Engineer: The target is a NifU C-terminal domain-containing protein of the NIF iron-sulfur cluster assembly system: MREKVIQVLEQVRPFLQRDGGDVEFVDVDENGVVKVKLRGACGSCPGALYTLKNGIERTLKQHVPEVKEVVRVE

The starting antibody Fv, numbered sequentially along each chain, is: VH: EVQLVESGGGLVQPGGSLRLSCAASGFTISNLYMHWVRQAPGKGLEWVAYINPGRGTTDYADSVKGRFTISADTSKNTAYLQMNSLRAEDTAVYYCSRTDEDLNFIRELAYWGQGTLVTVSS VL: DIQMTQSPSSLSASVGDRVTITCRASQAIKNAVAWYQQKPGKAPKLLIYAAALLQSGVPSRFSGSGSGTDFTLTISSLQPEDFATYYCQSLDKKATFGQGTKVEIK

In silico complex, binder last:
Amino acid sequence: MREKVIQVLEQVRPFLQRDGGDVEFVDVDENGVVKVKLRGACGSCPGALYTLKNGIERTLKQHVPEVKEVVRVE
Amino acid sequence: EVQLVESGGGLVQPGGSLRLSCAASGFTISNLYMHWVRQAPGKGLEWVAYINPGRGTTDYADSVKGRFTISADTSKNTAYLQMNSLRAEDTAVYYCSRTDEDLNFIRELAYWGQGTLVTVSS
Amino acid sequence: DIQMTQSPSSLSASVGDRVTITCRASQAIKNAVAWYQQKPGKAPKLLIYAAALLQSGVPSRFSGSGSGTDFTLTISSLQPEDFATYYCQSLDKKATFGQGTKVEIK
């Protein structure tokens, strides 16, 4: 699970970086809760980061069925 | 569900004008990349233009720049392509397409309409 | 602008064959590539995005690979419904398409 999550996140990072943002893998637990650090183009506006989190979560769930949710950490 | 319906195609003479519409339902276009992509008979896909209404950004293929204008009316949830100074080589099926809402940062063309035919002939 | 060059322009294959289609970008674009399938008289359908990520609802016999300038779409075991034309597309800058690859029954 951990390796696949990291692989998927690495595939989406270039698109975030194109707009001045990024995603960093922090951890994943046995329950499929993935922790990430997110930076968006609008300088960490809460609404923009929530939208990015939703897109990353959807991508992870599609490609890593064991993922239950993605949470943003500082 | 998500639906895109193109309209406004038809027969027009060279030098003429035509406005295409893309009526969207099942989602709101206000902060998505909406695209026009065309396909001449028997040929491949050619990207034409995009708009993101919320960002106020547009871009065009060099082949149509200065002649075509993409726009959107968010109150009608509709994107438009104004085509002026039409040429025979603009003859094509014109598709409307959009990105996925949550994957808008990737800009892949996840949803497509069925297309509308524009024929430019003298 | 990014130019996308597909090869081959057409191929003939039998059901069950492994099919490989390539696409080359004129500049390095990391993984900013999508692949589409189009059947006659129909709109294109997204198969692969970000070079290797499978779109929801697309059969697992489709896969994508590549980074930089060289990209590949593979169909591991061709099915009757896979006879179609396939396009690569740059997701970087303008949405430039390759010229297409027609997959025909042998």

What does the site look like?

Analyst: It is largely helical. In heavy CDR3, Phe105 rests against target Phe15, Leu16 and Leu52, Asp100 and Asp102 form salt bridges with target Arg58, and Arg107 pairs with target Asp19. Heavy Ile106 and light Asn31, Ala32, Ala50 and Leu91 gather around target Phe15. All structures and binding effects here are predictions, not measurements.

Engineer: Taking the starting design as the reference, sort light N31K + L54H by prediction: stronger binder, weaker binder, or no change.

Analyst: A much weaker predicted binder, with no reliable pose. Light Asn31 hydrogen-bonds to the target Gln11 backbone and touches Phe15, while light Leu54 only grazes target His63. A long lysine may not fit the asparagine's place, but either substitution could be responsible.

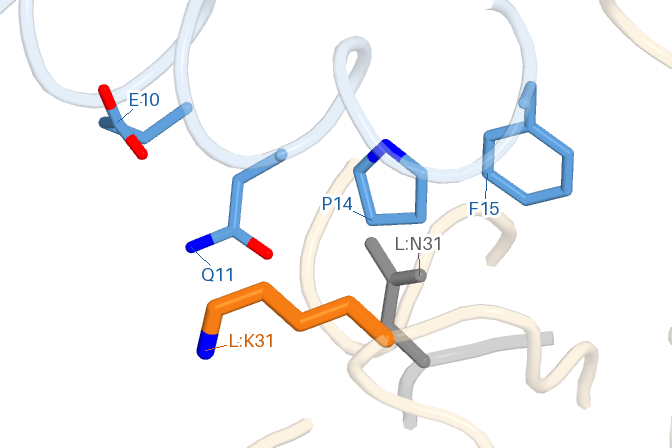
Light N31K near target Gln11, Pro14 and Phe15, with the old side chain gray, the new one orange and target residues blue. Only one of the repeated predictions is pictured each time, with dashes for its possible hydrogen bonds; the description keeps to bonds found in a majority of the models.

Engineer: Is the interaction likely to be reinforced by heavy E108M?

Analyst: Yes, likely reinforced, and this variant becomes the reference. Neither glutamate nor methionine at this CDR3 position touches the target consistently, so contacts don't explain the gain.

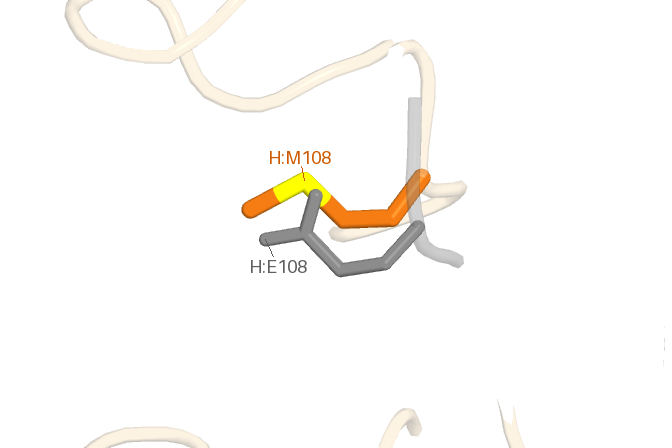
Heavy E108M, with no target residue close enough to draw.

Engineer: True or false: the heavy D102E variant is predicted to bind less tightly than the reference.

Analyst: False; it is predicted to bind more tightly and is carried forward. The salt bridge to target Arg58 remains, while packing shifts from target Asn54 and Gly55 to Thr51 and Asn54. The extra methylene may let the side chain lie along the helix while keeping its charge paired.

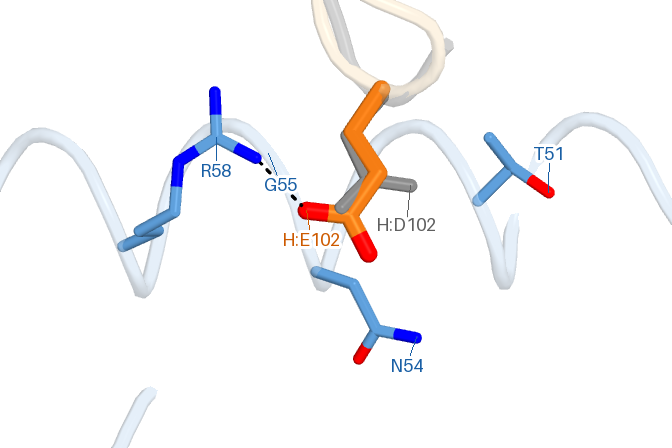
Heavy D102E with target Thr51, Asn54, Gly55 and Arg58.

Engineer: Is predicted binding better after heavy T99L + light A52V, or not?

Analyst: Better, yes, and both join the reference. Heavy position 99 has no lasting target contact with either side chain. In light CDR2, Ala52 only brushes target Gln11, whereas the larger valine packs against it. That may help, but the two effects can't be separated.

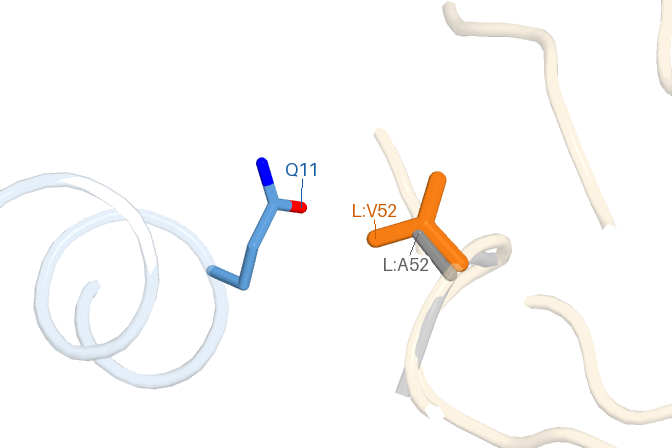
Light A52V beside target Gln11.

Engineer: Where does heavy I106Y fall: stronger, weaker, or no change?

Analyst: Essentially no change in predicted binding, so the reference stays. Tyrosine keeps isoleucine's contact with target Phe15 and adds a hydrogen bond to Thr59. Heavy Leu103 gains contact with target Arg58, and heavy Phe105 with Gly55. However, heavy Phe105 loses target Phe15, heavy Glu102 loses Thr51, and light Leu53 loses Gln11. The gains and losses seem to cancel.

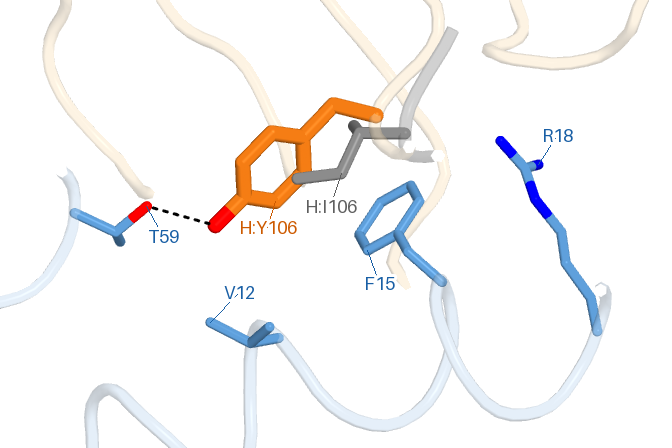
Heavy I106Y with target Val12, Phe15, Arg18 and Thr59.

Engineer: Is heavy F105Y likely to reinforce the interaction?

Analyst: No, it likely undermines it severely, and no dependable pose emerges. In the reference, heavy Phe105 nestles among target Val12, Phe15, Leu16 and Leu52. That hydrophobic pocket may offer neither room nor a partner for an added hydroxyl.

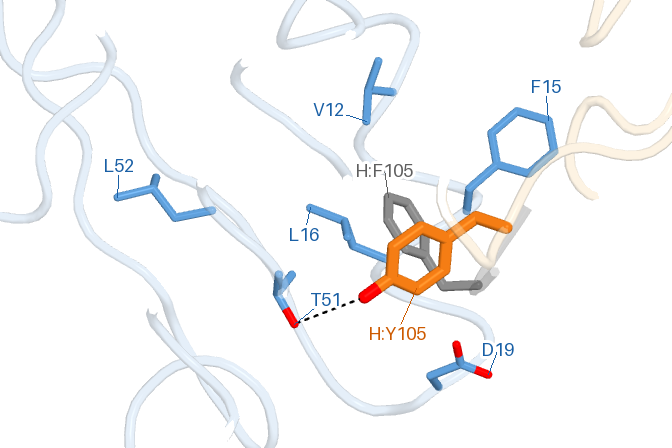
Heavy F105Y with target Val12, Phe15, Leu16 and Leu52.

Engineer: True or false: light Y49S is expected to bind less tightly than the reference.

Analyst: True, the expected binding is far weaker. Light Tyr49 is a framework residue that just reaches target Thr59, Gln62 and His63, and serine makes no consistent contact. Such faint contacts hardly explain the drop. The ring may support the neighbouring loops.

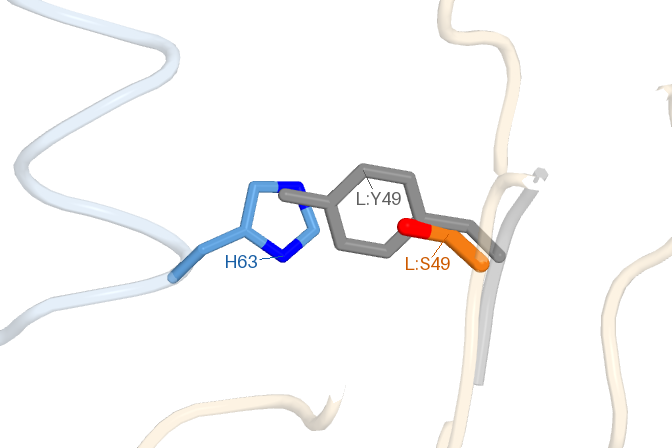
Light Y49S near target His63, with the old binder laid onto the new pose.

Engineer: Is modelled binding better after heavy E102D, or not?

Analyst: It's far worse, with no trustworthy pose. This reversal shortens the side chain that lies against target Thr51 and Asn54 and pairs with Arg58. It agrees with the earlier preference for glutamate, although aspartate does form that salt bridge in the starting design, so reach alone doesn't explain so large a loss.

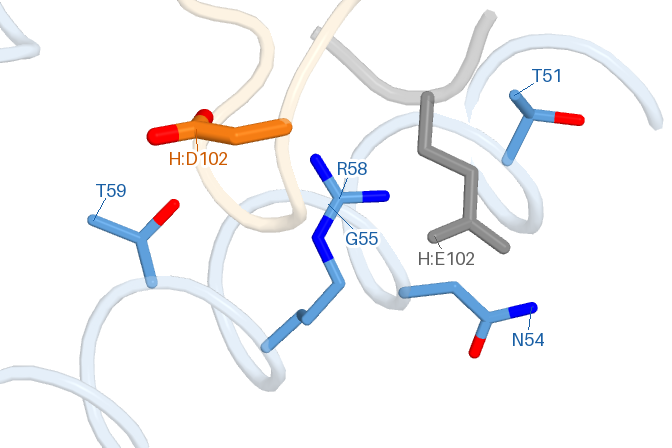
Heavy E102D laid onto the reference pose, with target Thr51, Asn54 and Arg58.

Engineer: Sort heavy L103N: stronger binder, weaker binder, or no change.

Analyst: A much weaker predicted binder. Heavy Leu103 lies against target Gly55. Asparagine keeps that contact and adds a hydrogen bond to target Thr59, while heavy Glu102 loses Thr51. Glycine leaves a helix surface exposed, and a nonpolar side chain probably covers it better than an amide, which must shed water to sit there.

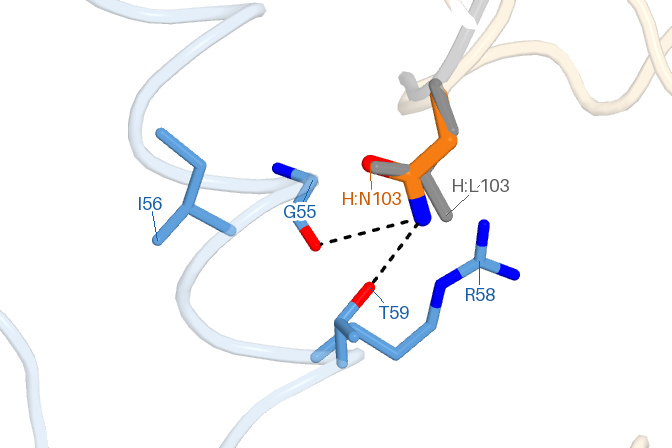
Heavy L103N with target Gly55, Arg58 and Thr59.

Engineer: Is the interaction likely to be strengthened by heavy I106N?

Analyst: No, likely much weakened, and the pose is uncertain. Isoleucine and tyrosine both pack against target Phe15 from this position. The smaller, polar asparagine presumably offers that ring too little hydrophobic surface.

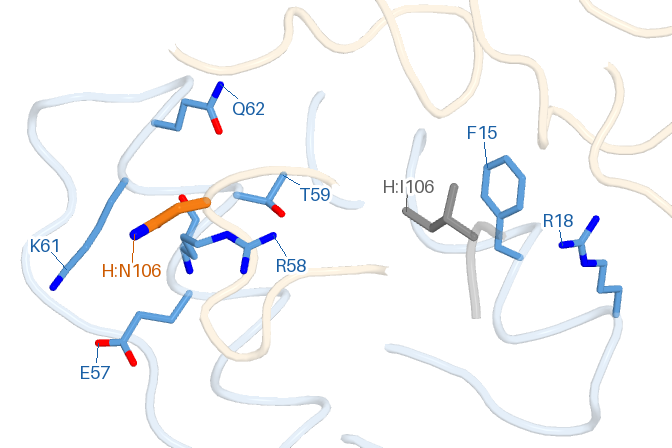
Heavy I106N laid onto the reference pose, with target Phe15, Arg18, Arg58 and Thr59.

Engineer: True or false: heavy L103H is predicted to bind less tightly than the reference.

Analyst: True, far less tightly in the prediction. Histidine keeps leucine's contact with target Gly55, packs against Arg58, and hydrogen-bonds to Thr59 and the Gly55 backbone. Light Lys30 also picks up target Pro14. But heavy Glu102 loses target Thr51, and light Leu54 loses its backbone hydrogen bond with His63. As with asparagine, new polar contacts apparently can't make up for leucine's nonpolar fit.

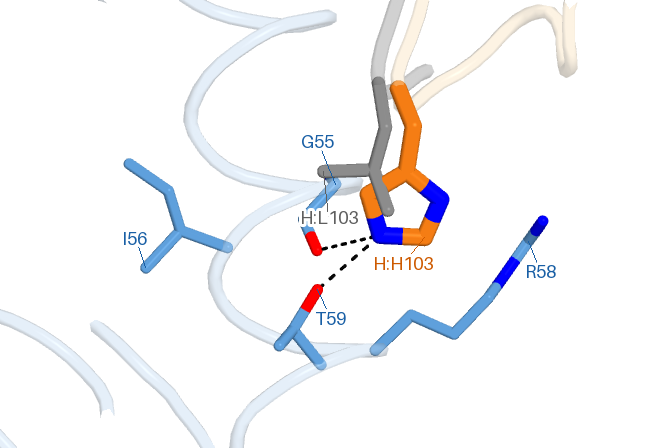
Heavy L103H with target Gly55, Arg58 and Thr59.

Engineer: Is computed binding better after heavy I106S + light V52N, or not?

Analyst: It's much worse, and no pose can be assigned with confidence. Polar side chains replace the isoleucine against target Phe15 and the valine against target Gln11. Serine's small size fits the explanation for heavy I106N, but neither substitution is tested alone.

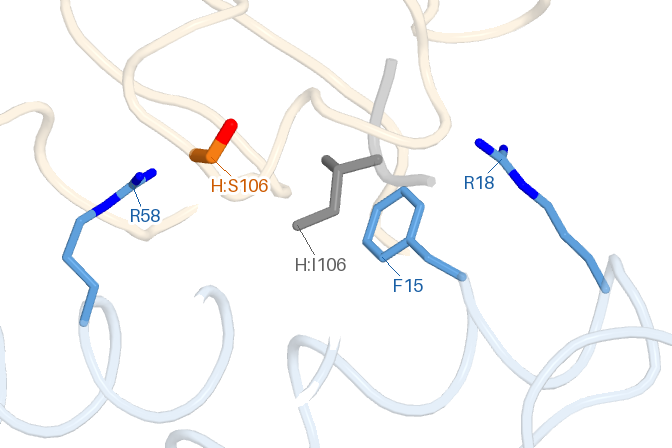
Heavy I106S laid onto the reference pose, with target Phe15, Arg18 and Arg58.

Engineer: Which bin for heavy F105L: stronger, weaker, or no change?

Analyst: Far weaker, by prediction. Leucine retains the backbone hydrogen bond to target Arg18 but none of phenylalanine's pocket packing. Heavy Glu102 trades packing against target Thr51 for Arg58, and light Lys30 gains Pro14. The salt bridge from heavy Arg107 to target Asp19 disappears, as does the hydrogen bond from light Leu54 to His63. Hydrophobicity alone seems insufficient here.

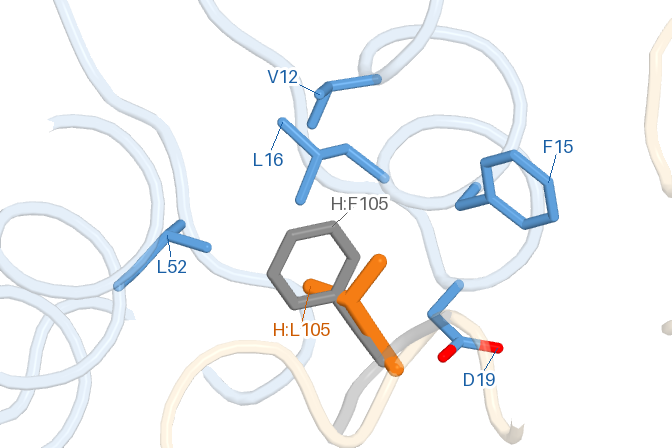
Heavy F105L with target Val12, Phe15, Leu16 and Leu52.

Engineer: Is the interaction likely to be reinforced by heavy F105I?

Analyst: No, likely undermined by a wide margin. Isoleucine keeps the backbone hydrogen bond to target Arg18 and still touches Phe15 and Leu16, but misses Val12 and Leu52. Taken with tyrosine and leucine, this suggests the pocket needs both the reach and the nonpolar tip of a phenyl ring.

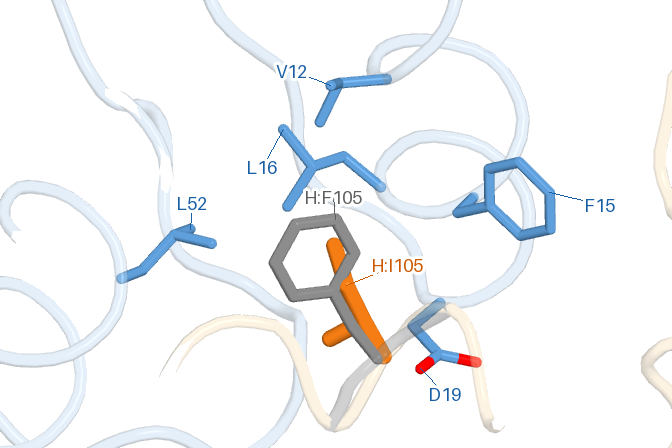
Heavy F105I with target Val12, Phe15, Leu16 and Leu52.

Engineer: True or false: heavy D100V + light L54I is expected to bind less tightly than the reference.

Analyst: True, expected binding falls sharply, with no reliable pose. Valine cannot form heavy Asp100's salt bridge with target Arg58. Light Leu54 makes backbone hydrogen bonds with target Gln62 and His63, which a beta-branched isoleucine could disturb. Either or both may matter.

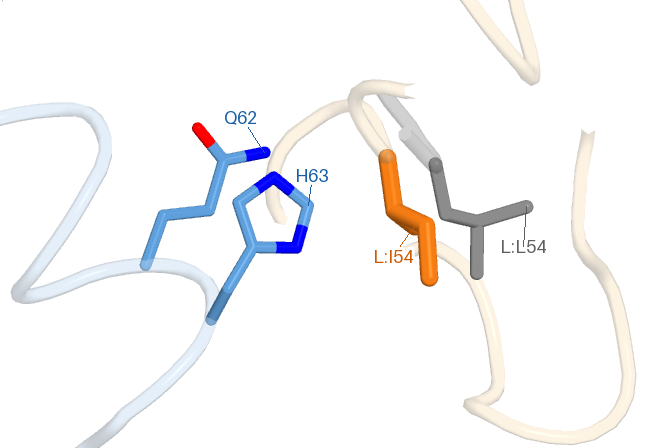
Light L54I with target Gln62 and His63.

Engineer: Which design is best overall?

Analyst: The one carrying heavy T99L + D102E + E108M and light A52V. It is predicted to bind far better than the start, with a confidently modelled interface: VH: EVQLVESGGGLVQPGGSLRLSCAASGFTISNLYMHWVRQAPGKGLEWVAYINPGRGTTDYADSVKGRFTISADTSKNTAYLQMNSLRAEDTAVYYCSRLDEELNFIRMLAYWGQGTLVTVSS VL: DIQMTQSPSSLSASVGDRVTITCRASQAIKNAVAWYQQKPGKAPKLLIYAAVLLQSGVPSRFSGSGSGTDFTLTISSLQPEDFATYYCQSLDKKATFGQGTKVEIK

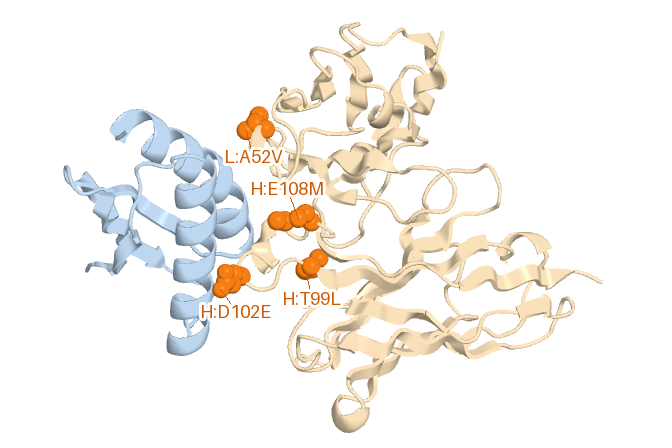
The whole final complex, target pale blue and binder pale orange, with side chains that differ from the start as orange spheres.

Engineer: So what does this target want from a binder?

Analyst: The predictions favor phenylalanine at heavy 105, filling the pocket of target Val12, Phe15, Leu16 and Leu52. Around it, they favor a large hydrophobic side chain at heavy 106 against target Phe15, and leucine at heavy 103 over target Gly55. Target Arg58 pairs with acids at heavy 100 and 102, with glutamate preferred at 102, while target Asp19 pairs with heavy Arg107.

The favored light chain keeps Tyr49, surrounds target Phe15 with Asn31, Ala32, Ala50 and Leu91, and meets target Gln11 with Val52 and Leu53. Heavy Met108 helps without steady contact, while the separate value of heavy Leu99 and light Val52 is unresolved.

The predictions argue against adding a hydroxyl or removing the ring at heavy 105, placing small polar residues at heavy 106, shrinking light Tyr49, and trading heavy Leu103's nonpolar packing for extra hydrogen bonds.